# Editing a minibinder against a Bacillales sigma factor

The target is an RNA polymerase sigma factor from Bacillales, possibly a single domain of it.

Target sequence: MQDTIDYEARIKAIYREHYRDVYQYLYYFTGKREHAEDLTQEVFIRVLNALGRYEERSSVKTWILHIAKHVAIDDYRKRRVQTLFGMELLKGLPSLLGRPEAELVSKEEQLEIEQAMQKMKPHQRNVLILRGIKAYSIRETAEILGTSEAKIRVDFHRATKELKKVLHVDWIGGLANEYSK

Starting binder sequence: SRLERYQALKLRGLARFLAALADYERARRRLDDRDDRDRRRVRRAEDRLNDAYMEYRLFAFVYAVVAS

Every structure and binding effect described here is computed rather than measured.

## Trial 1: R5K, R12E, R57M and F59V

Introduce R5K, R12E, R57M and F59V into the binder and what you get is a steep predicted decline in binding. In the starting design, our baseline, helix 1's R5 forms a salt bridge with target E109, and R12 grazes target S106. On helix 2, R57 hydrogen-bonds to the target's I133 backbone, and F59 rests against target Q110 and I113. The variant cannot be placed reliably, so the culprit is unclear.

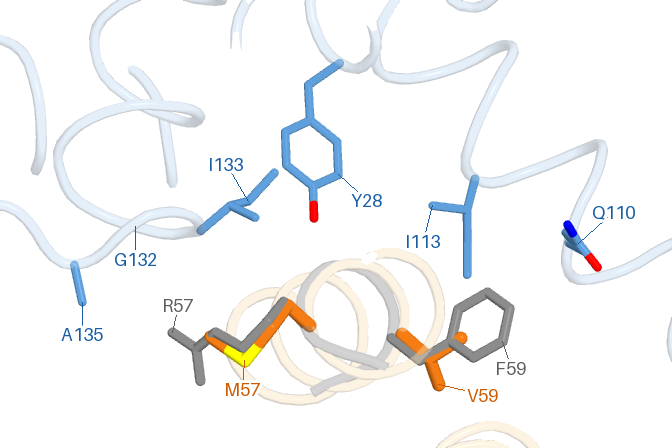
R57M and F59V overlaid on the baseline pose near target Q110, I113 and I133, with old side chains gray, new ones orange and target residues blue. In every panel, a dashed line is a polar contact in that particular model; the text counts only contacts that most of the models share.

## Trial 2: R57I and F61E

Following R57I and F61E, the binder is expected to bind far less tightly. Helix 2's F61 normally nestles among target L128, G132, I133 and F156. Glutamate would bring charge into that oily pocket, while isoleucine cannot make R57's side-chain hydrogen bond. Either could explain why no dependable pose emerges.

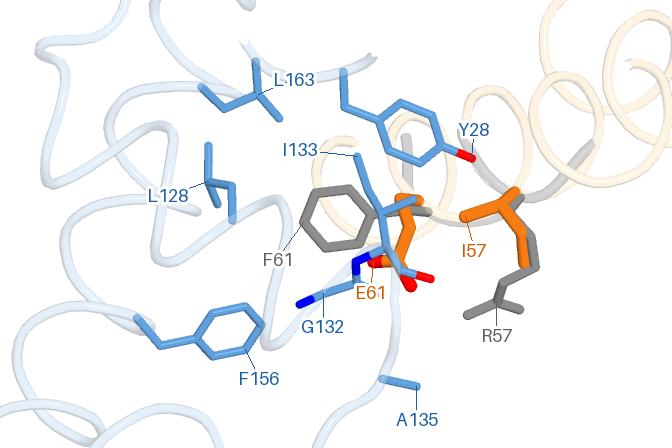
F61E and R57I overlaid on the baseline pose near target L128, I133 and F156.

## Trial 3: N50P and V66I

The predicted outcome for N50P and V66I, against the baseline, is a loss. On helix 2, P50 still touches target R20 but lacks asparagine's hydrogen bond to it, and I66 reaches target W171. The pose shifts, breaking salt bridges to target R20 and R33. Proline may distort the helix, though its effect is not isolated.

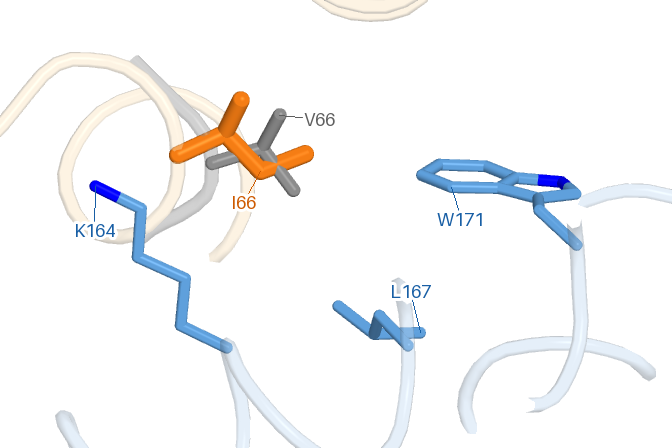
V66I beside target K164, L167 and W171.

## Trial 4: R2L and V62A

Introduce R2L and V62A and predicted binding improves. At the start of helix 1, L2 keeps arginine's contacts with target H168 and W171 and adds L167, a patch that plausibly suits a nonpolar side chain. Helix 2's smaller A62 still meets target I113. The pose shifts, and binder R5 and R12 form salt bridges with target E112 and E109, respectively. Both edits enter the baseline and share the credit.

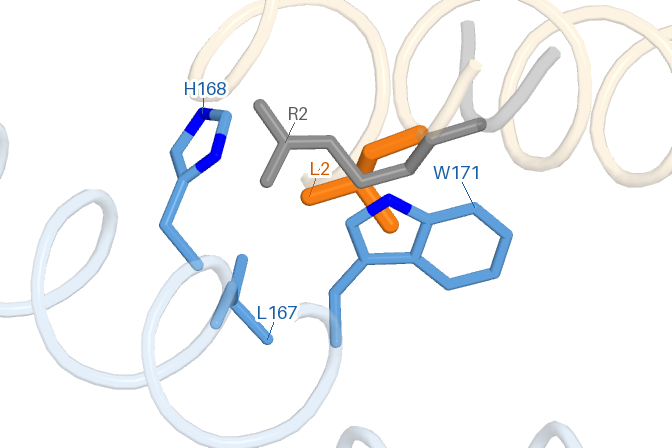
R2L beside target L167, H168 and W171.

## Trial 5: R5K

Following R5K alone, the binder should bind about as tightly as the baseline in the model. Lysine preserves the positive charge, the salt bridge to target E112 and the contact with target W171. The baseline keeps R5.

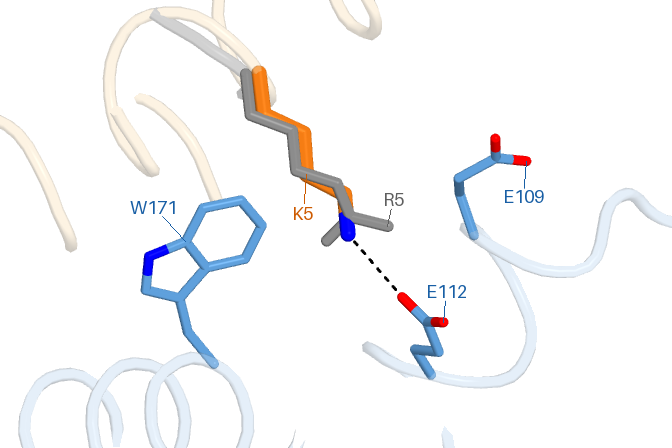
R5K beside target E109, E112 and W171.

## Trial 6: L2F, R57Q, F59Y and F61Y

The computed outcome for L2F, R57Q, F59Y and F61Y is a large loss, with a shifted pose. Binder F2 retains leucine's partners, and Y59 adds a hydrogen bond to the target's Q110 backbone. Q57 trades target I133 for a hydrogen bond to target Y28, while Y61 loses touch with target L163. A hydroxyl may sit poorly in that nonpolar pocket, but the edits cannot be separated.

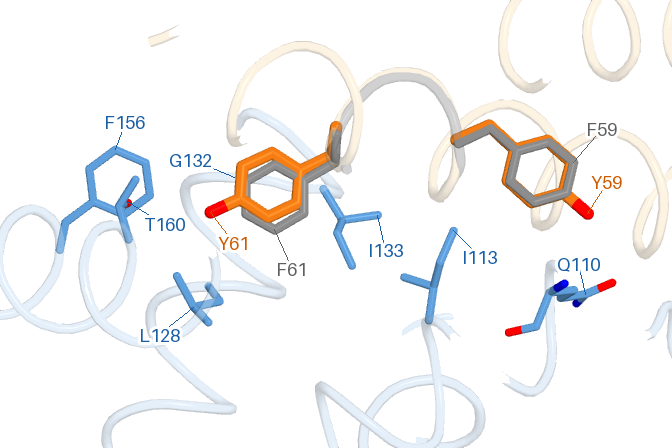
F61Y and F59Y near target Q110, I113, L128 and F156.

## Trial 7: R5D and F61Y

Introduce R5D and F61Y and predicted binding falls sharply, with no trustworthy pose. Binder D5 would face target E112 with a like charge, and Y61 again brings a hydroxyl to the pocket around target F156. Both are plausible costs.

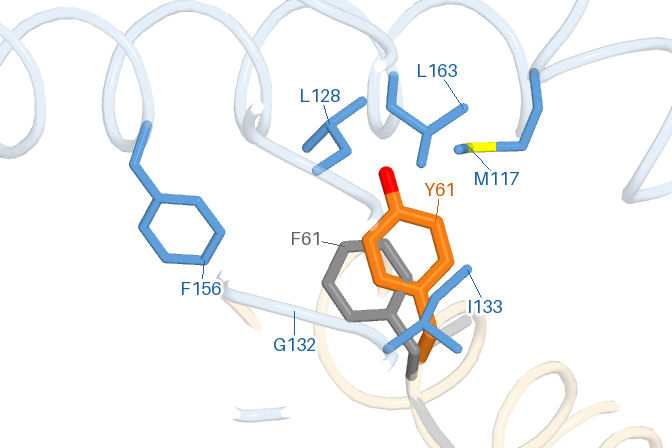
F61Y overlaid on the baseline pose near target L128, I133, F156 and L163.

## Trial 8: E46L

Following E46L, the binder is predicted to hold the target about as tightly as before. This helix 2 position gives up its salt bridge to target R20, which leucine only brushes. The bridge apparently contributes little. E46 stays in the baseline.

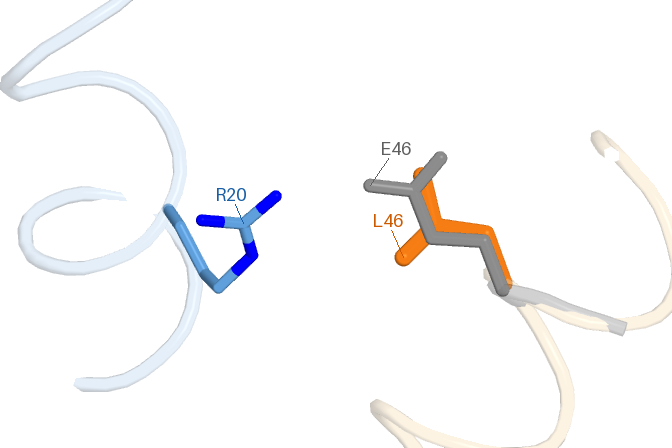
E46L beside target R20.

## Trial 9: S1E, L9I, E55Y and V65D

The predicted outcome for S1E, L9I, E55Y and V65D is a heavy loss. In the baseline, terminal S1 skims target W171, helix 1's L9 leans on target E109, and helix 2's E55 lightly touches target S106 and Q110. Further along, V65 sits against target T160, L163 and K164. Charging that snug position is a reasonable suspect, but the variant's placement is too uncertain to tell.

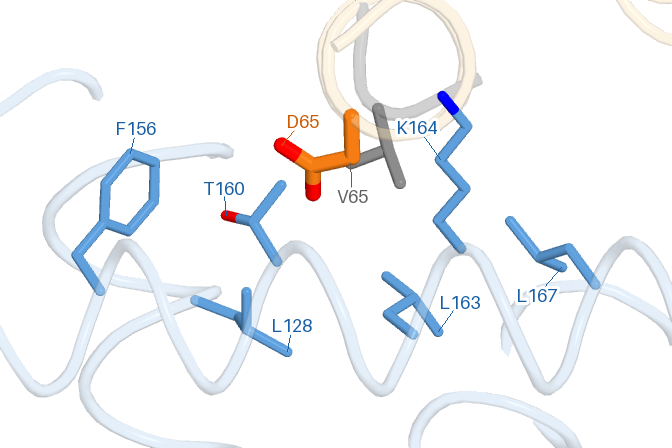
V65D overlaid on the baseline pose near target T160, L163 and K164.

## Trial 10: L9V

Introduce L9V and you get no real shift in predicted binding. Binder V9 keeps target E109 and adds S106, while binder R12 loses its salt bridge to E109. The position seems to tolerate a smaller nonpolar residue. L9 is retained.

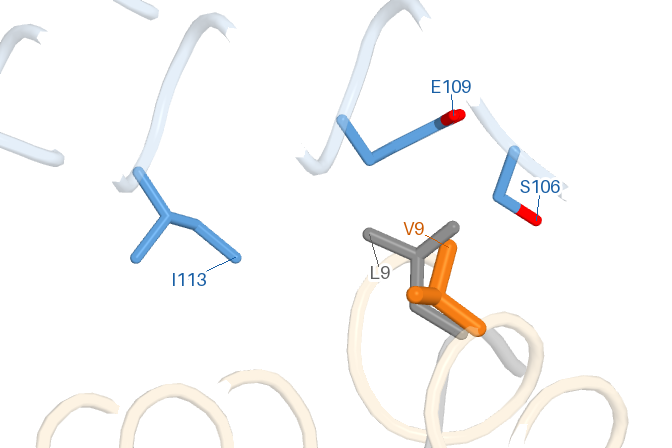
L9V beside target S106, E109 and I113.

## Trial 11: Y53A and A62G

Following Y53A and A62G, the binder is expected to bind less tightly. Both edits trim helix 2: A53 loses tyrosine's contact with target Q24, and G62 scarcely reaches target I113. Binder R57 also ends up near the like-charged target K134. Thinner packing, or glycine's tendency to loosen helices, may be responsible.

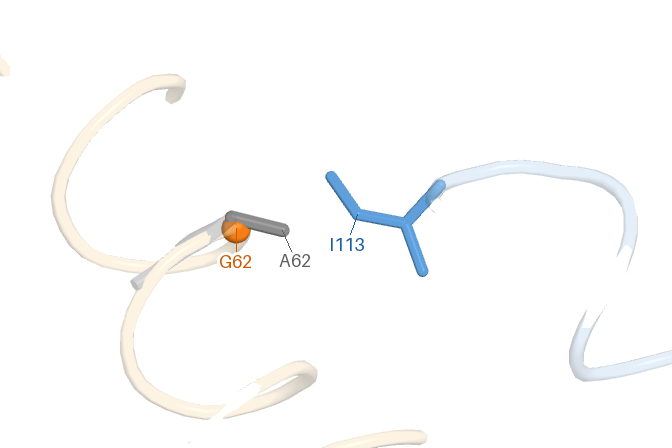
A62G beside target I113.

## Trial 12: N50H and F61N

The modelled binding outcome for N50H and F61N is a large loss, without a credible pose. Histidine may disturb binder N50's contact with target R20 and hydrogen bond to target Q24. Asparagine at binder position 61 would leave the oily pocket underfilled and more polar.

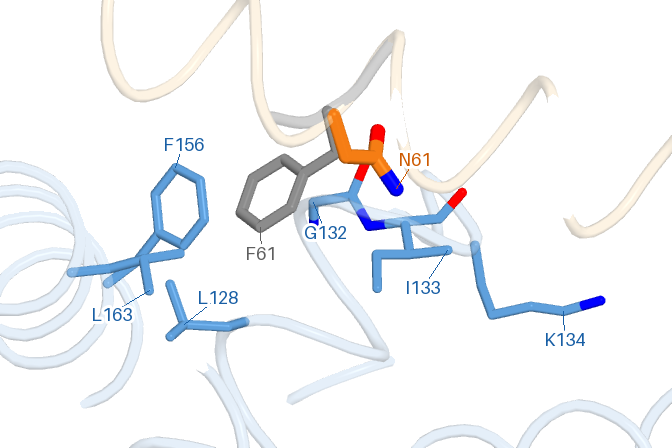
F61N overlaid on the baseline pose near target L128, I133, F156 and L163.

## Trial 13: R5H

Introduce R5H and predicted binding holds roughly steady. Binder H5 loses the salt bridge to target E112 and only grazes E109, E112 and W171. Together with R5K, this suggests the bridge is dispensable. The baseline is unchanged.

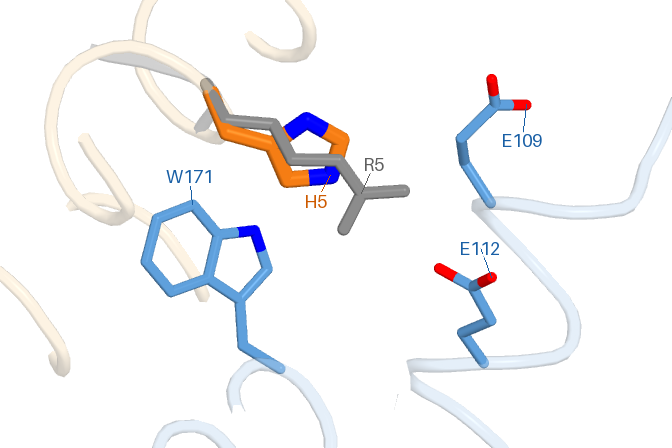
R5H beside target E109, E112 and W171.

## Trial 14: M54V and F61N

Following M54V and F61N, the binder is predicted to bind much more weakly, and its position is unresolved. Helix 2's M54 normally lies among target Y23, Q24, Y27 and Y28. Short, branched valine may not span that aromatic cluster, but F61N also appears in the previous large loss, so valine's own cost is unknown.

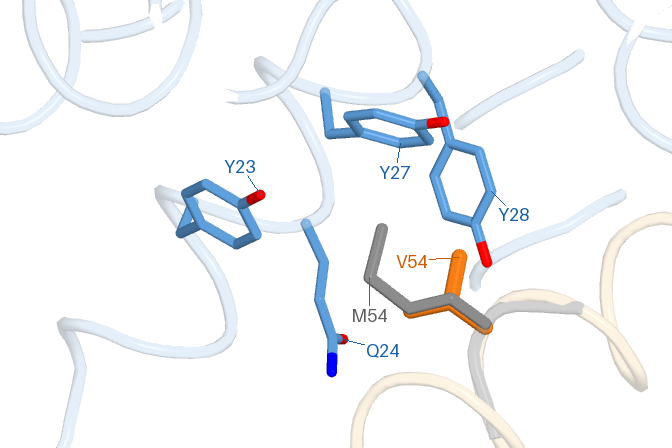
M54V overlaid on the baseline pose near target Y23, Q24, Y27 and Y28.

## Trial 15: E55Q

The predicted outcome for E55Q, compared with the baseline, is a gain. Binder E55 makes only glancing contact with target S106 and Q110, whereas Q55 hydrogen-bonds to target Q110 and the V105 backbone. Glutamine's neutral amide can donate hydrogen bonds as well as accept them, which probably explains the benefit. Q55 joins the baseline.

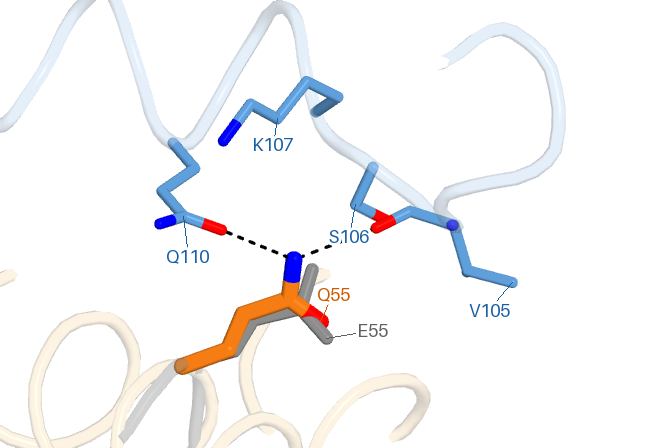
E55Q beside target V105, S106 and Q110.

## Trial 16: G13S, D47R, D51A and A64D

Introduce G13S, D47R, D51A and A64D and you get an improvement in predicted binding. None of the new residues, S13 on helix 1 or the rest on helix 2, steadily touches the target, and A51 gives up a salt bridge to target R33. Elsewhere, binder Y53 regains target Q24 and binder F59 reaches target E109. These contacts do not clearly explain the gain. All four edits are carried forward.

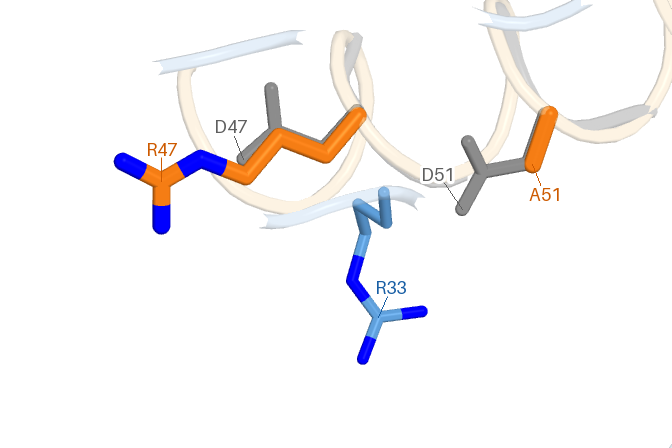
D47R and D51A shown with target R33.

## The final design

The best design combines R2L, G13S, D47R, D51A, E55Q, V62A and A64D. It has a confidently modelled interface and is predicted to bind far better than the starting design.

Final binder sequence: SLLERYQALKLRSLARFLAALADYERARRRLDDRDDRDRRRVRRAERRLNAAYMQYRLFAFAYDVVAS

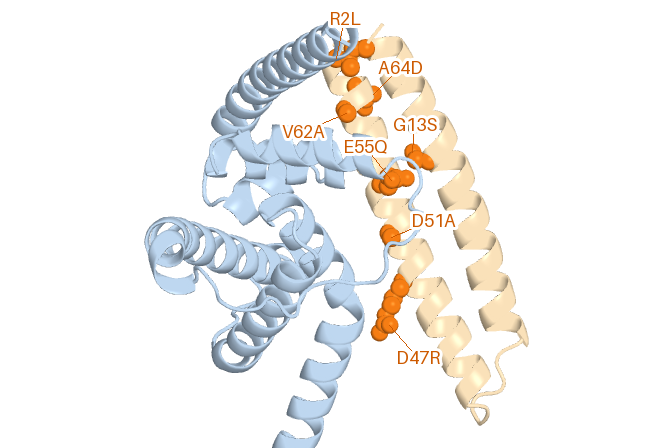
The final complex, with the target pale blue, the binder pale orange and side chains changed from the start as orange spheres.

## What this target wants from a binder

The predictions favor a largely nonpolar face on binder helix 2. F61 fills the pocket of target L128, G132, I133, F156 and L163, with V65 beside it against target T160, L163 and K164. M54 covers the target's tyrosine cluster, while L58, F59 and a small A62 surround target I113. On helix 1, leucine at position 2 appears to suit target L167, H168 and W171.

Among polar contacts, the predictions favor glutamine at binder position 55 and support keeping R57, which hydrogen-bonds to the target's G132 and I133 backbone. Salt bridges from binder positions 5, 46 and 51 look expendable, and position 9 accepts leucine or valine.

Above all, avoid polar or charged replacements for binder F61, even tyrosine. Every variant carrying one suffers a large predicted loss, although each has other edits too. With the same caveat, be wary of replacing R57, adding charge at position 65, or putting proline or glycine into helix 2.